# Editing a nanobody against the S1 domain of Coxiella polyribonucleotide nucleotidyltransferase

The starting design was a nanobody (VHH) that lay across strands and loops of its target, the S1 motif domain of *Coxiella burnetii* polyribonucleotide nucleotidyltransferase. All structures and outcomes here were computed with a structural model, and remain plausible but untested.

Target sequence: GKVYEGTVVKITDFGAFVQILPNTQGLVHISQIAQERVENVRDYLEEGQVIRVKVIEIDRQGRVRLSMK

Starting design: EVQLLESGGGEVQPGGSLRLSCAASGFTLSDYHMSWYRQAPGKQREWVSVILTDGRTFYAESVKGRFTISRDNAKNTLYLQMSSLRAEDTAVYYCVRQSKYPILKDKEGRYYWGQGTLVTVKP

Structure prediction before any mutation:
């Protein structure tokens, strides 16, 4: 649950990869970008953007899942 | 009035180095996430690097290991040290101030852009 200021490093159709620490990236899934339905990630996010995200889960492969909610 | 004035661009041979400067006025530079973007002829603008208010830095993969972003808070100036320059680094480089807060769908207040400085890496 810790909140980070992370930098969007890659935009995809299903969300955005965000660098939160020097060795750690996480994914903000498109459903976690805003309270309303988000149809296009690029309407809200772009590479280089600094956003506030919360870690909601770390999966078994060590992949970090993030939320902007 | 907010101003961002870039300098330090010019022509350089492949493998060379340049340092870009961005003098900020009208605000305290360290209160904002500050970044560099670039735009090559005929291409969309591309993020290069960011320095956060707390001093952490991040880089686009294409420049990682070759470029270093930094700031001098006493001079209110942002820097981009570029080394090992390549032809694909040729672009107009922009100093950019990001909003303190995320701006979800509203892009209007997200960034404040400088005028740019041209970097040309000769073939």
């Amino acid at each position: 649950g810790k909140v980070y200021e992370g930098t969007v490093v890659k935009i995809t159709d299903f969300g955005a990869f965000v660098q939160i620490l020097p060795n750690t990236q996480g994914l903000v899934h498109i459903s976690q970008i805003a309270q309303e339905r988000v149809e296009n990630v690029r309407d809200y996010l772009e590479e280089g953007q600094v956003i506030r995200v919360k870690v909601i889960e770390i999966d078994r492969q060590g992949r970090v899942r993030l939320s902007m909610k | 009035e907010v101003q961002l004035l870039e300098s330090g661009g010019g022509e350089v041979q492949p493998g060379g180095s340049l340092r870009l400067s961005c003098a900020a006025s009208g605000f305290t530079l360290s209160d904002y996430h500050m970044s560099w973007y670039r735009q090559a002829p005929g291409k969309q603008r591309e993020w290069v690097s960011v320095i956060l208010t707390d001093g952490r830095t991040f880089y686009a993969e294409s420049v990682k290991g070759r470029f270093t972003i930094s700031r001098d808070n006493a001079k209110n100036t942002l820097y981009l040290q570029m080394s090992s320059l390549r032809a694909e680094d040729t672009a107009v480089y922009y100093c950019v101030r990001q909003s303190k807060y995320p701006i979800l769908k509203d892009k209007e207040g997200r960034y404040y852009w400088g005028q740019g400085t041209l970097v040309t890496v000769k073939p």

Numbering runs sequentially along each chain, without an antibody scheme. Of the nanobody's binding loops, CDR1 and CDR2 met target Glu5, Thr7, Gln19, Ile20 and Val50, while CDR3 followed the stretch from target Arg42 to Val50. The framework also took part: binder Tyr37 hydrogen-bonded to the backbone of target Glu47, and binder Trp47 rested against target Thr7, Val9, Glu47 and Gly48. In each round, a script edited the best design so far, so edit names always refer to the binder.

## Round 1: p.Lys105Phe

Binder Lys105, in CDR3, leaned against Tyr44 in a short target helix. Replacing it with phenylalanine greatly reduced predicted binding. The variant could not be placed reliably on the target, leaving its contacts unknown. Pairing aromatic rings can be favorable, but this site may have needed lysine's flexibility or charge.

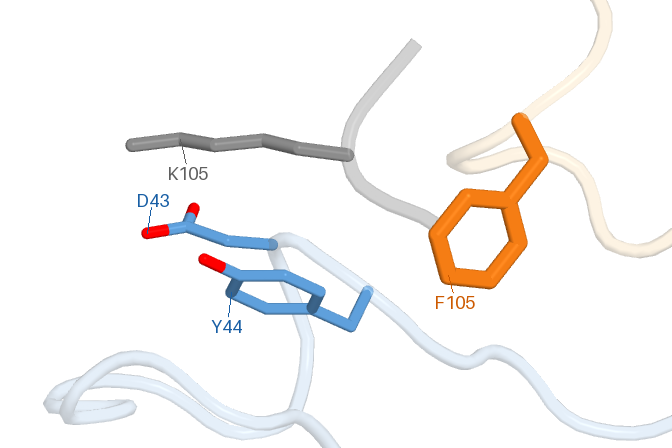
The p.Lys105Phe variant laid onto the earlier design's pose, with the old side chain gray, the new one orange, and target Asp43 and Tyr44 blue. Throughout, dashed lines are the polar contacts of just the one model drawn; the discussion ignores those that don't recur across predictions.

## Round 2: p.Lys105Asn

The same lysine beside target Tyr44 became a small, polar asparagine. Predicted binding was reduced, and the binder's placement was again uncertain. Neither replacement offered a long, flexible chain with a positive tip, which may be what suited this acidic part of the target.

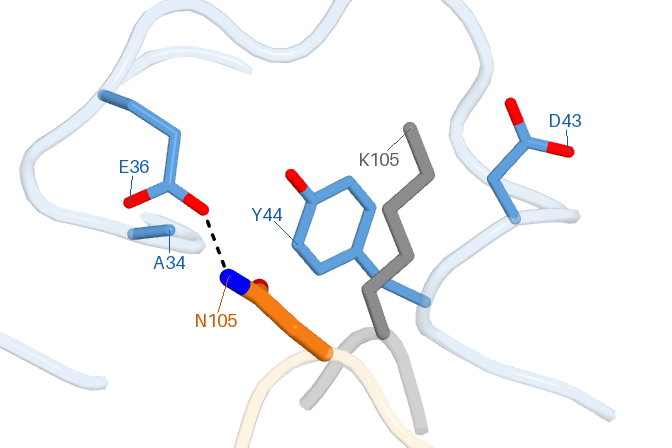
The p.Lys105Asn edit with target Ala34, Glu36, Asp43 and Tyr44.

## Round 3: p.Leu52Met

In CDR2, methionine replaced binder Leu52, which touched target Val50. This left predicted binding essentially unchanged, and leucine stayed. Methionine kept the valine contact and also reached target Glu5, suggesting that either hydrophobic side chain could cover this patch.

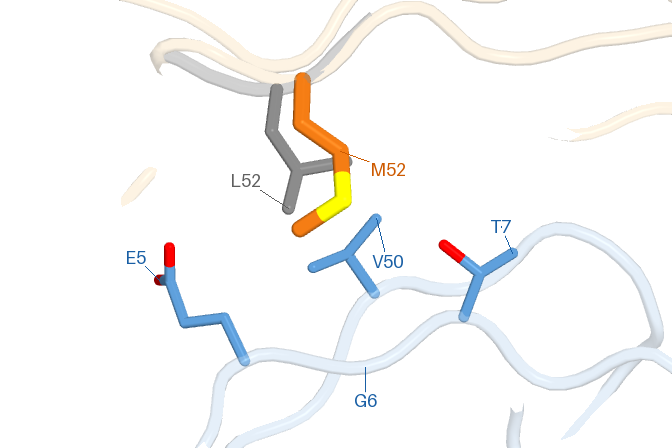
The p.Leu52Met edit with target Glu5, Gly6, Thr7 and Val50.

## Round 4: p.His33Arg

Binder His33, in CDR1, hydrogen-bonded to target Glu5 and sat against target Val50. Arginine in its place was expected to hurt badly. No dependable arrangement of the complex emerged. Although arginine can pair with glutamate, it may have been too long for the space that the compact ring occupied.

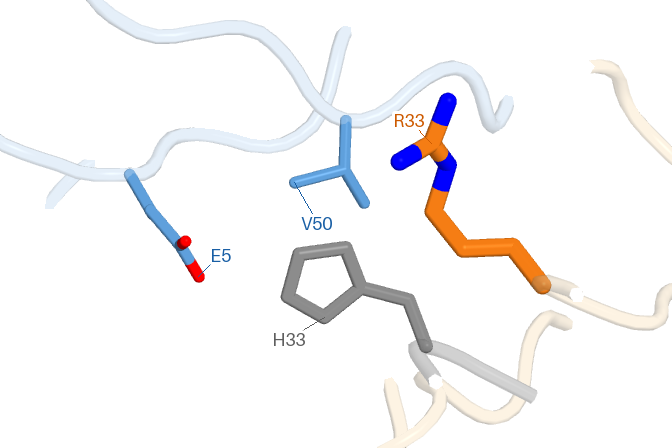
The p.His33Arg edit with target Glu5 and Val50.

## Round 5: p.Leu52Ile

Binder Leu52, resting on target Val50, was exchanged for its isomer isoleucine. Predicted binding stayed about level, and the edit was not kept. Isoleucine preserved that contact, although hydrogen bonds from binder His33 to target Glu5 and from binder Arg110 to the target Tyr44 backbone disappeared. Apparently neither bond was indispensable.

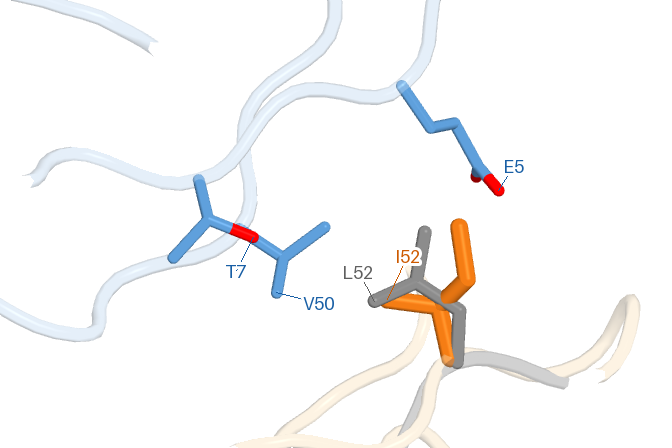
The p.Leu52Ile edit with target Glu5, Thr7 and Val50.

## Round 6: p.Ile103Leu

Leucine replaced binder Ile103, a CDR3 residue that only grazed target Tyr44. The swap was expected neither to help nor to hurt, so isoleucine remained. Leucine made no consistent contact with the target, as might be expected at a peripheral position.

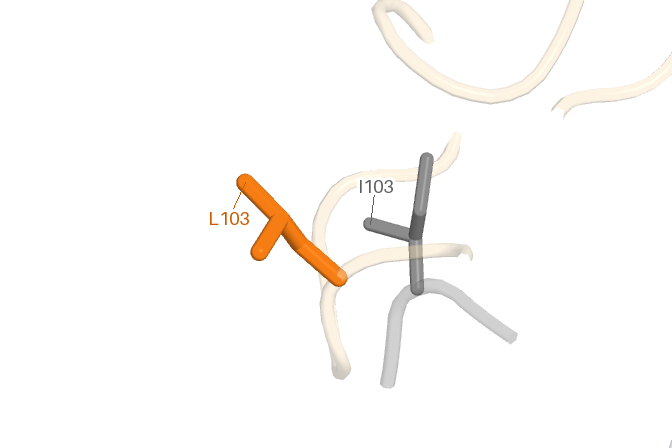
The p.Ile103Leu edit, with no target residue near enough to draw.

## Round 7: p.Gln98Pro

Binder Gln98, in CDR3, hydrogen-bonded to the backbone of target Gly48 and Val50 and also lay against that valine. With proline there, predicted binding was sharply reduced. The model could not settle on a placement. Proline lacks glutamine's side-chain amide and restricts the backbone, so lost hydrogen bonds, a distorted loop or both could have been responsible.

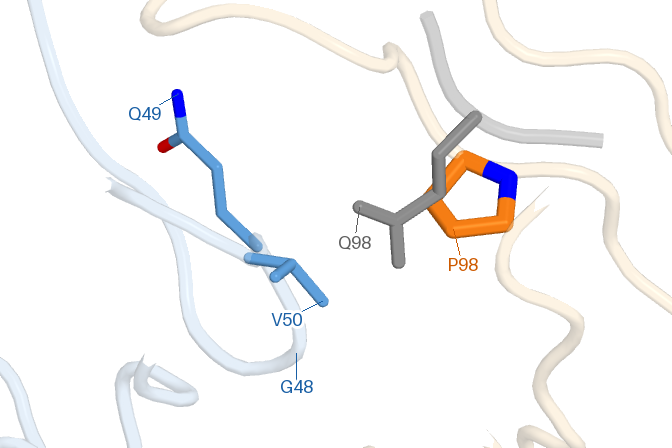
The p.Gln98Pro edit with target Gly48, Gln49 and Val50.

## Round 8: p.His33Met

Methionine took the place of binder His33, the partner of target Glu5 and Val50. A large reduction in predicted binding followed, with no trustworthy structure to inspect. Since both charged and hydrophobic flexible chains fared poorly, the position probably favored histidine's compact, polar ring.

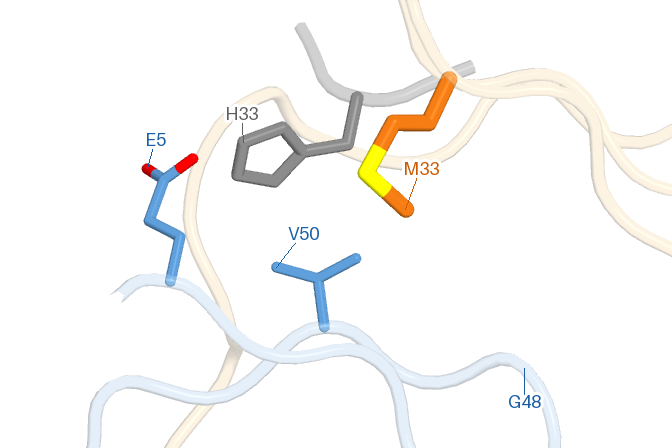
The p.His33Met edit with target Glu5, Gly48 and Val50.

## Round 9: p.Phe58His

Binder Phe58, in CDR2, covered the target strand residues Thr7 and Gln19. Changing it to histidine left predicted binding about the same, and the edit was set aside. Histidine retained both contacts and added a hydrogen bond to Thr7. Such a bond need not bring a net gain, because polar groups give up bonds to water to form it.

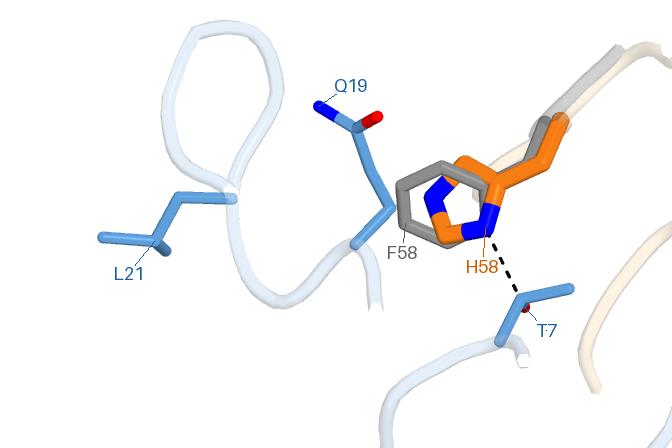
The p.Phe58His edit with target Thr7, Gln19 and Leu21.

## Round 10: p.Arg56Glu

This edit reversed the charge of binder Arg56, a CDR2 residue hydrogen-bonded to the backbone of target Ile20. It was expected to hurt severely. The binding geometry became uncertain, but repulsion between the new glutamate and nearby target Glu5 was a plausible cause.

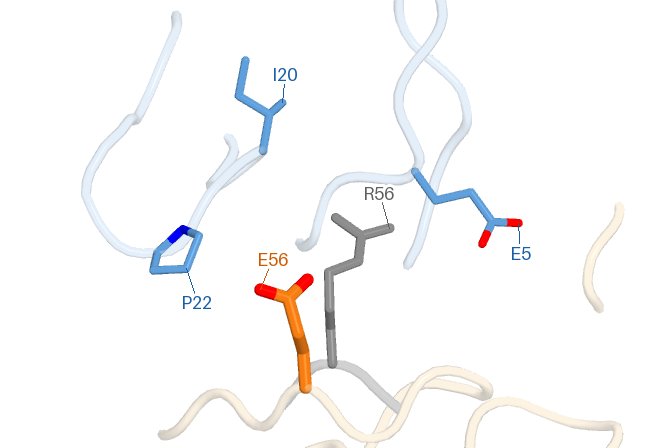
The p.Arg56Glu edit with target Glu5, Ile20 and Pro22.

## Round 11: p.Arg56Lys

Binder Arg56, with its bond to the target Ile20 backbone, next became lysine. Predicted binding was practically unchanged, and arginine was retained. Lysine held no lasting contact with the target. Taken with the glutamate result, this suggested that charge mattered more here than the hydrogen bond.

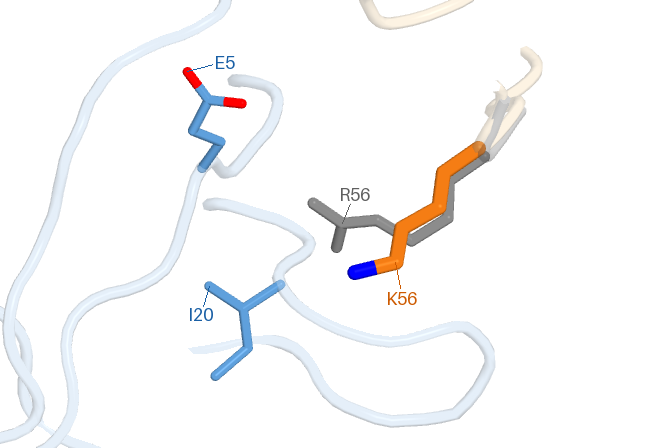
The p.Arg56Lys edit with target Glu5 and Ile20.

## Round 12: p.Phe58Leu

Leucine replaced the ring of binder Phe58 over target Thr7 and Gln19. Predicted binding improved, and this variant became the best design so far. Leucine touched the same residues, so the contacts alone did not explain the gain. A smaller, nonaromatic side chain may have fitted the strand surface more comfortably.

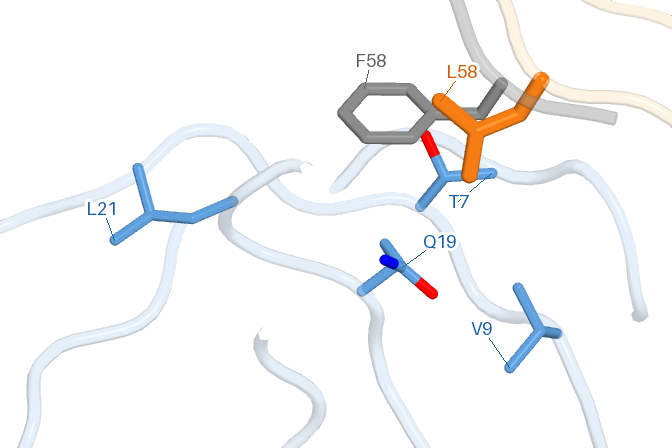
The p.Phe58Leu edit with target Thr7, Val9, Gln19 and Leu21.

## Round 13: p.Glu108Pro

In the design now carrying Leu58, proline replaced binder Glu108, a CDR3 residue without a regular target partner. The edit reduced predicted binding. Proline just brushed target Glu46, while binder Arg110 lost its hydrogen bond to the target Tyr44 backbone and its contact with target Gln49. Binder Tyr111 also lost its bond to Glu46. Proline's rigidity probably shifted these neighbors.

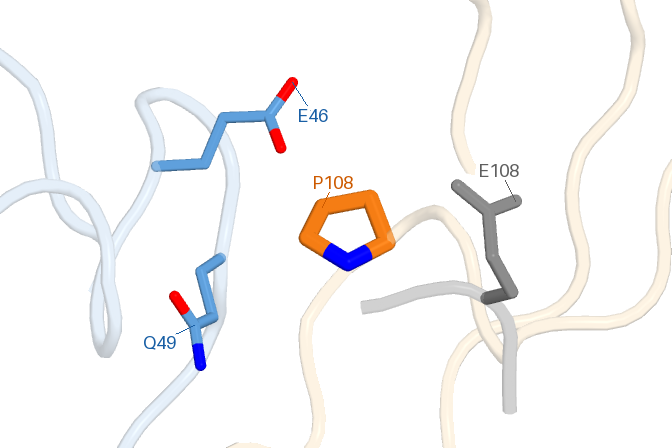
The p.Glu108Pro edit with target Glu46 and Gln49, the old binder laid onto the new pose.

## Round 14: p.Asp106Gly

Binder Asp106, also in CDR3 and without a stable target contact, was trimmed to glycine. This was expected to hurt. Glycine formed a backbone-to-backbone hydrogen bond with target Asp43, binder Lys107 moved from Asp43 to target Glu46, and binder Tyr37 gained a bond to Glu46. These contacts did not account for the decline; glycine may have made the loop too flexible.

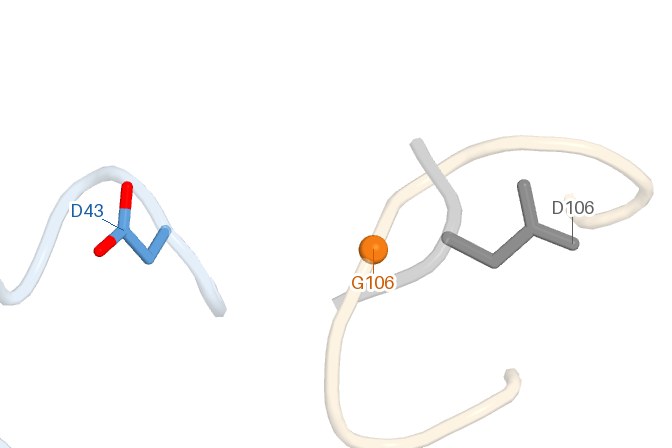
The p.Asp106Gly edit with target Asp43.

## Round 15: p.Leu58Asn

Binder Leu58, against target Thr7 and Gln19, became asparagine, which is similar in size but polar. Predicted binding was improved, and Asn58 was carried forward. It kept both contacts and hydrogen-bonded to Thr7, while binder Val50 regained contact with that threonine. Histidine had also bonded to Thr7 without benefit, so the advantage probably came from combining polarity with a small, nonaromatic shape.

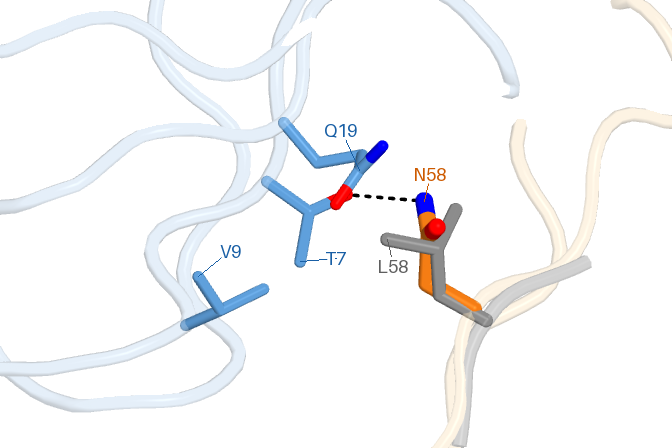
The p.Leu58Asn edit with target Thr7, Val9 and Gln19.

## Round 16: p.Asp54Ser

Serine replaced binder Asp54, a CDR2 residue with no persistent target contact. Predicted binding was greatly reduced. Serine found no partner either, but binder His33 lost its bond to target Glu5, and binder Leu104 and Lys107 lost contact with target Ala34 and Asp43, respectively. Aspartate may have supported the loop's shape, though the contacts did not clearly explain so large an effect.

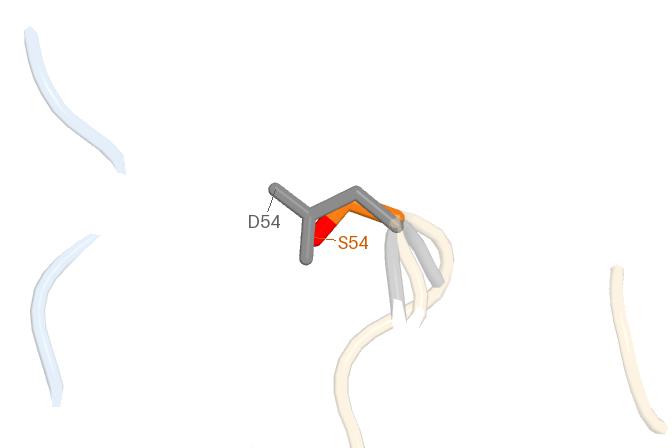
The p.Asp54Ser edit, with no target residue close enough to show.

## Round 17: p.Leu52Asp

Binder Leu52 by now touched both Glu5 and Val50 of the target. Aspartate there was expected to hurt considerably. Its negative charge lay close to Glu5, as did that of binder Asp54. Binder His33 lost its bond to Glu5, although binder Tyr37 gained one to target Glu46. Unlike methionine and isoleucine, aspartate probably traded hydrophobic contact for repulsion.

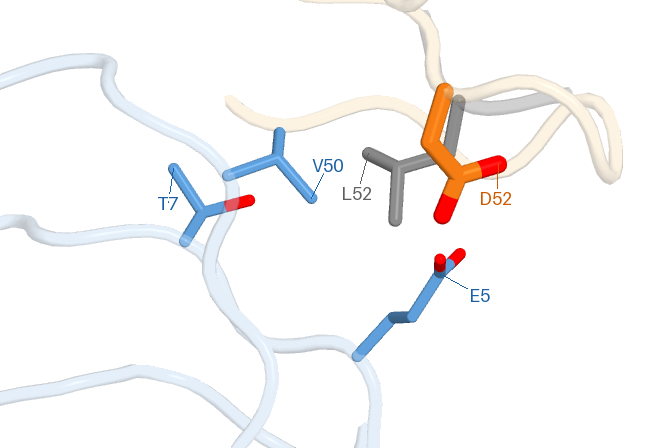
The p.Leu52Asp edit with target Glu5, Thr7 and Val50.

## Round 18: p.Tyr101Thr

Binder Tyr101, in CDR3, lay against target Arg52 and was changed to threonine. Predicted binding was roughly unchanged, so tyrosine stayed. Threonine did not reliably reach the target, and binder Leu104 lost contact with target Ala34. Both contacts therefore seemed to contribute little.

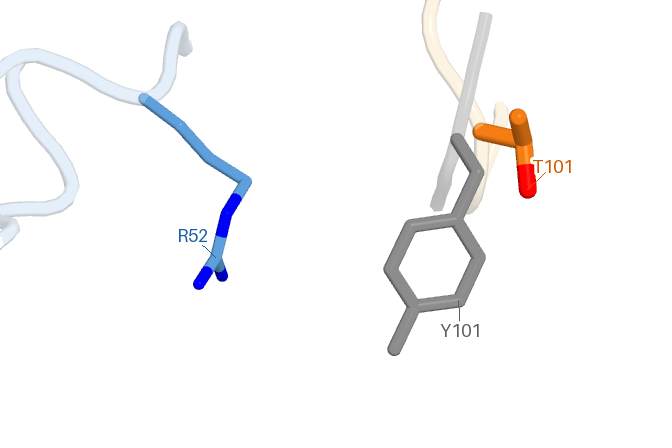
The p.Tyr101Thr edit with target Arg52.

## Round 19: p.Tyr111Lys

Lysine replaced binder Tyr111, a CDR3 residue that rested against target Glu46 and hydrogen-bonded to it. The result was reduced predicted binding. Lysine formed a salt bridge with Glu46, and binder Lys107 gained contacts with target Leu45 and Glu46. However, binder Arg45 lost its own salt bridge to Glu46, and binder Tyr37 and Gln98 lost bonds to the backbone of target Glu47 and Val50, respectively. The new charge pair apparently disrupted a more valuable network.

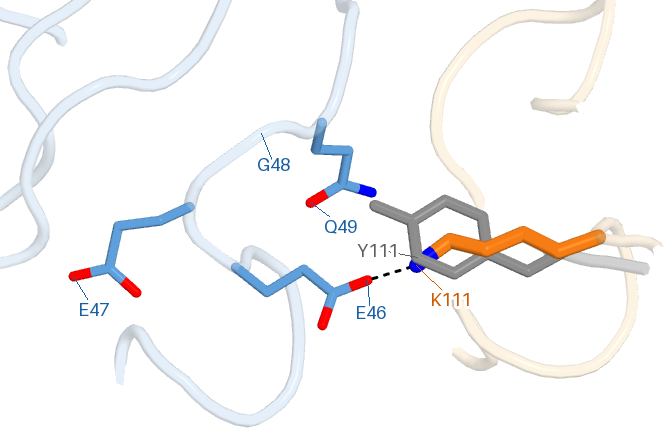
The p.Tyr111Lys edit with target Glu46, Glu47, Gly48 and Gln49.

## The final design

The best design overall came from round 15 and differed from the start only by p.Phe58Asn, reached by way of leucine. Its predicted binding was greatly improved over the start, and its interface was modelled with moderate confidence.

Final design: EVQLLESGGGEVQPGGSLRLSCAASGFTLSDYHMSWYRQAPGKQREWVSVILTDGRTNYAESVKGRFTISRDNAKNTLYLQMSSLRAEDTAVYYCVRQSKYPILKDKEGRYYWGQGTLVTVKP

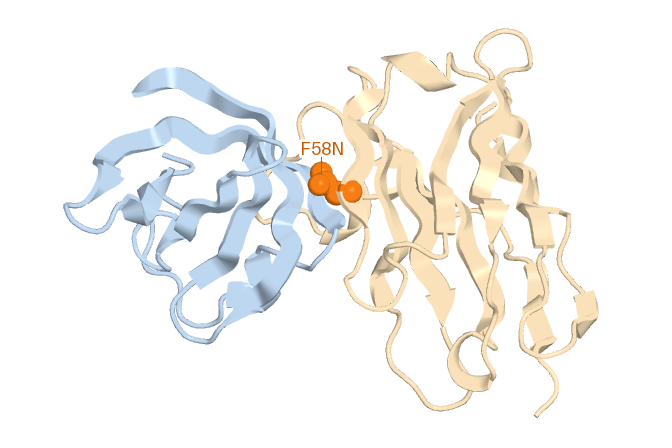
The whole final complex, with the target pale blue, the binder pale orange and the p.Phe58Asn side chain as orange spheres.

## What this target wants from a binder

Opposite target Thr7 and Gln19, the predictions favored a small, nonaromatic side chain at binder position 58, with hydrogen-bonding asparagine the best of those tried. Around target Glu5 and Val50, they favored histidine at binder position 33, a hydrophobic residue at 52 and a positive one at 56.

Along the target stretch from Arg42 to Val50, they favored keeping binder Gln98 for its backbone hydrogen bonds, Tyr111 against target Glu46, and Lys105, which in the final model touched target Tyr44 and formed a salt bridge with target Glu36. Binder Tyr37, Arg45, Trp47, Val50, Leu104, Lys107 and Arg110 also lined the interface, but their preferences went untested. Positions 101 and 103 tolerated the replacements tried.

The predictions argued against negative charge at binder positions 52 and 56, proline at 98 or 108, and glycine at 106. They also favored keeping binder Asp54, which, like Asp106 and Glu108, seemed to support the interface without steadily touching the target.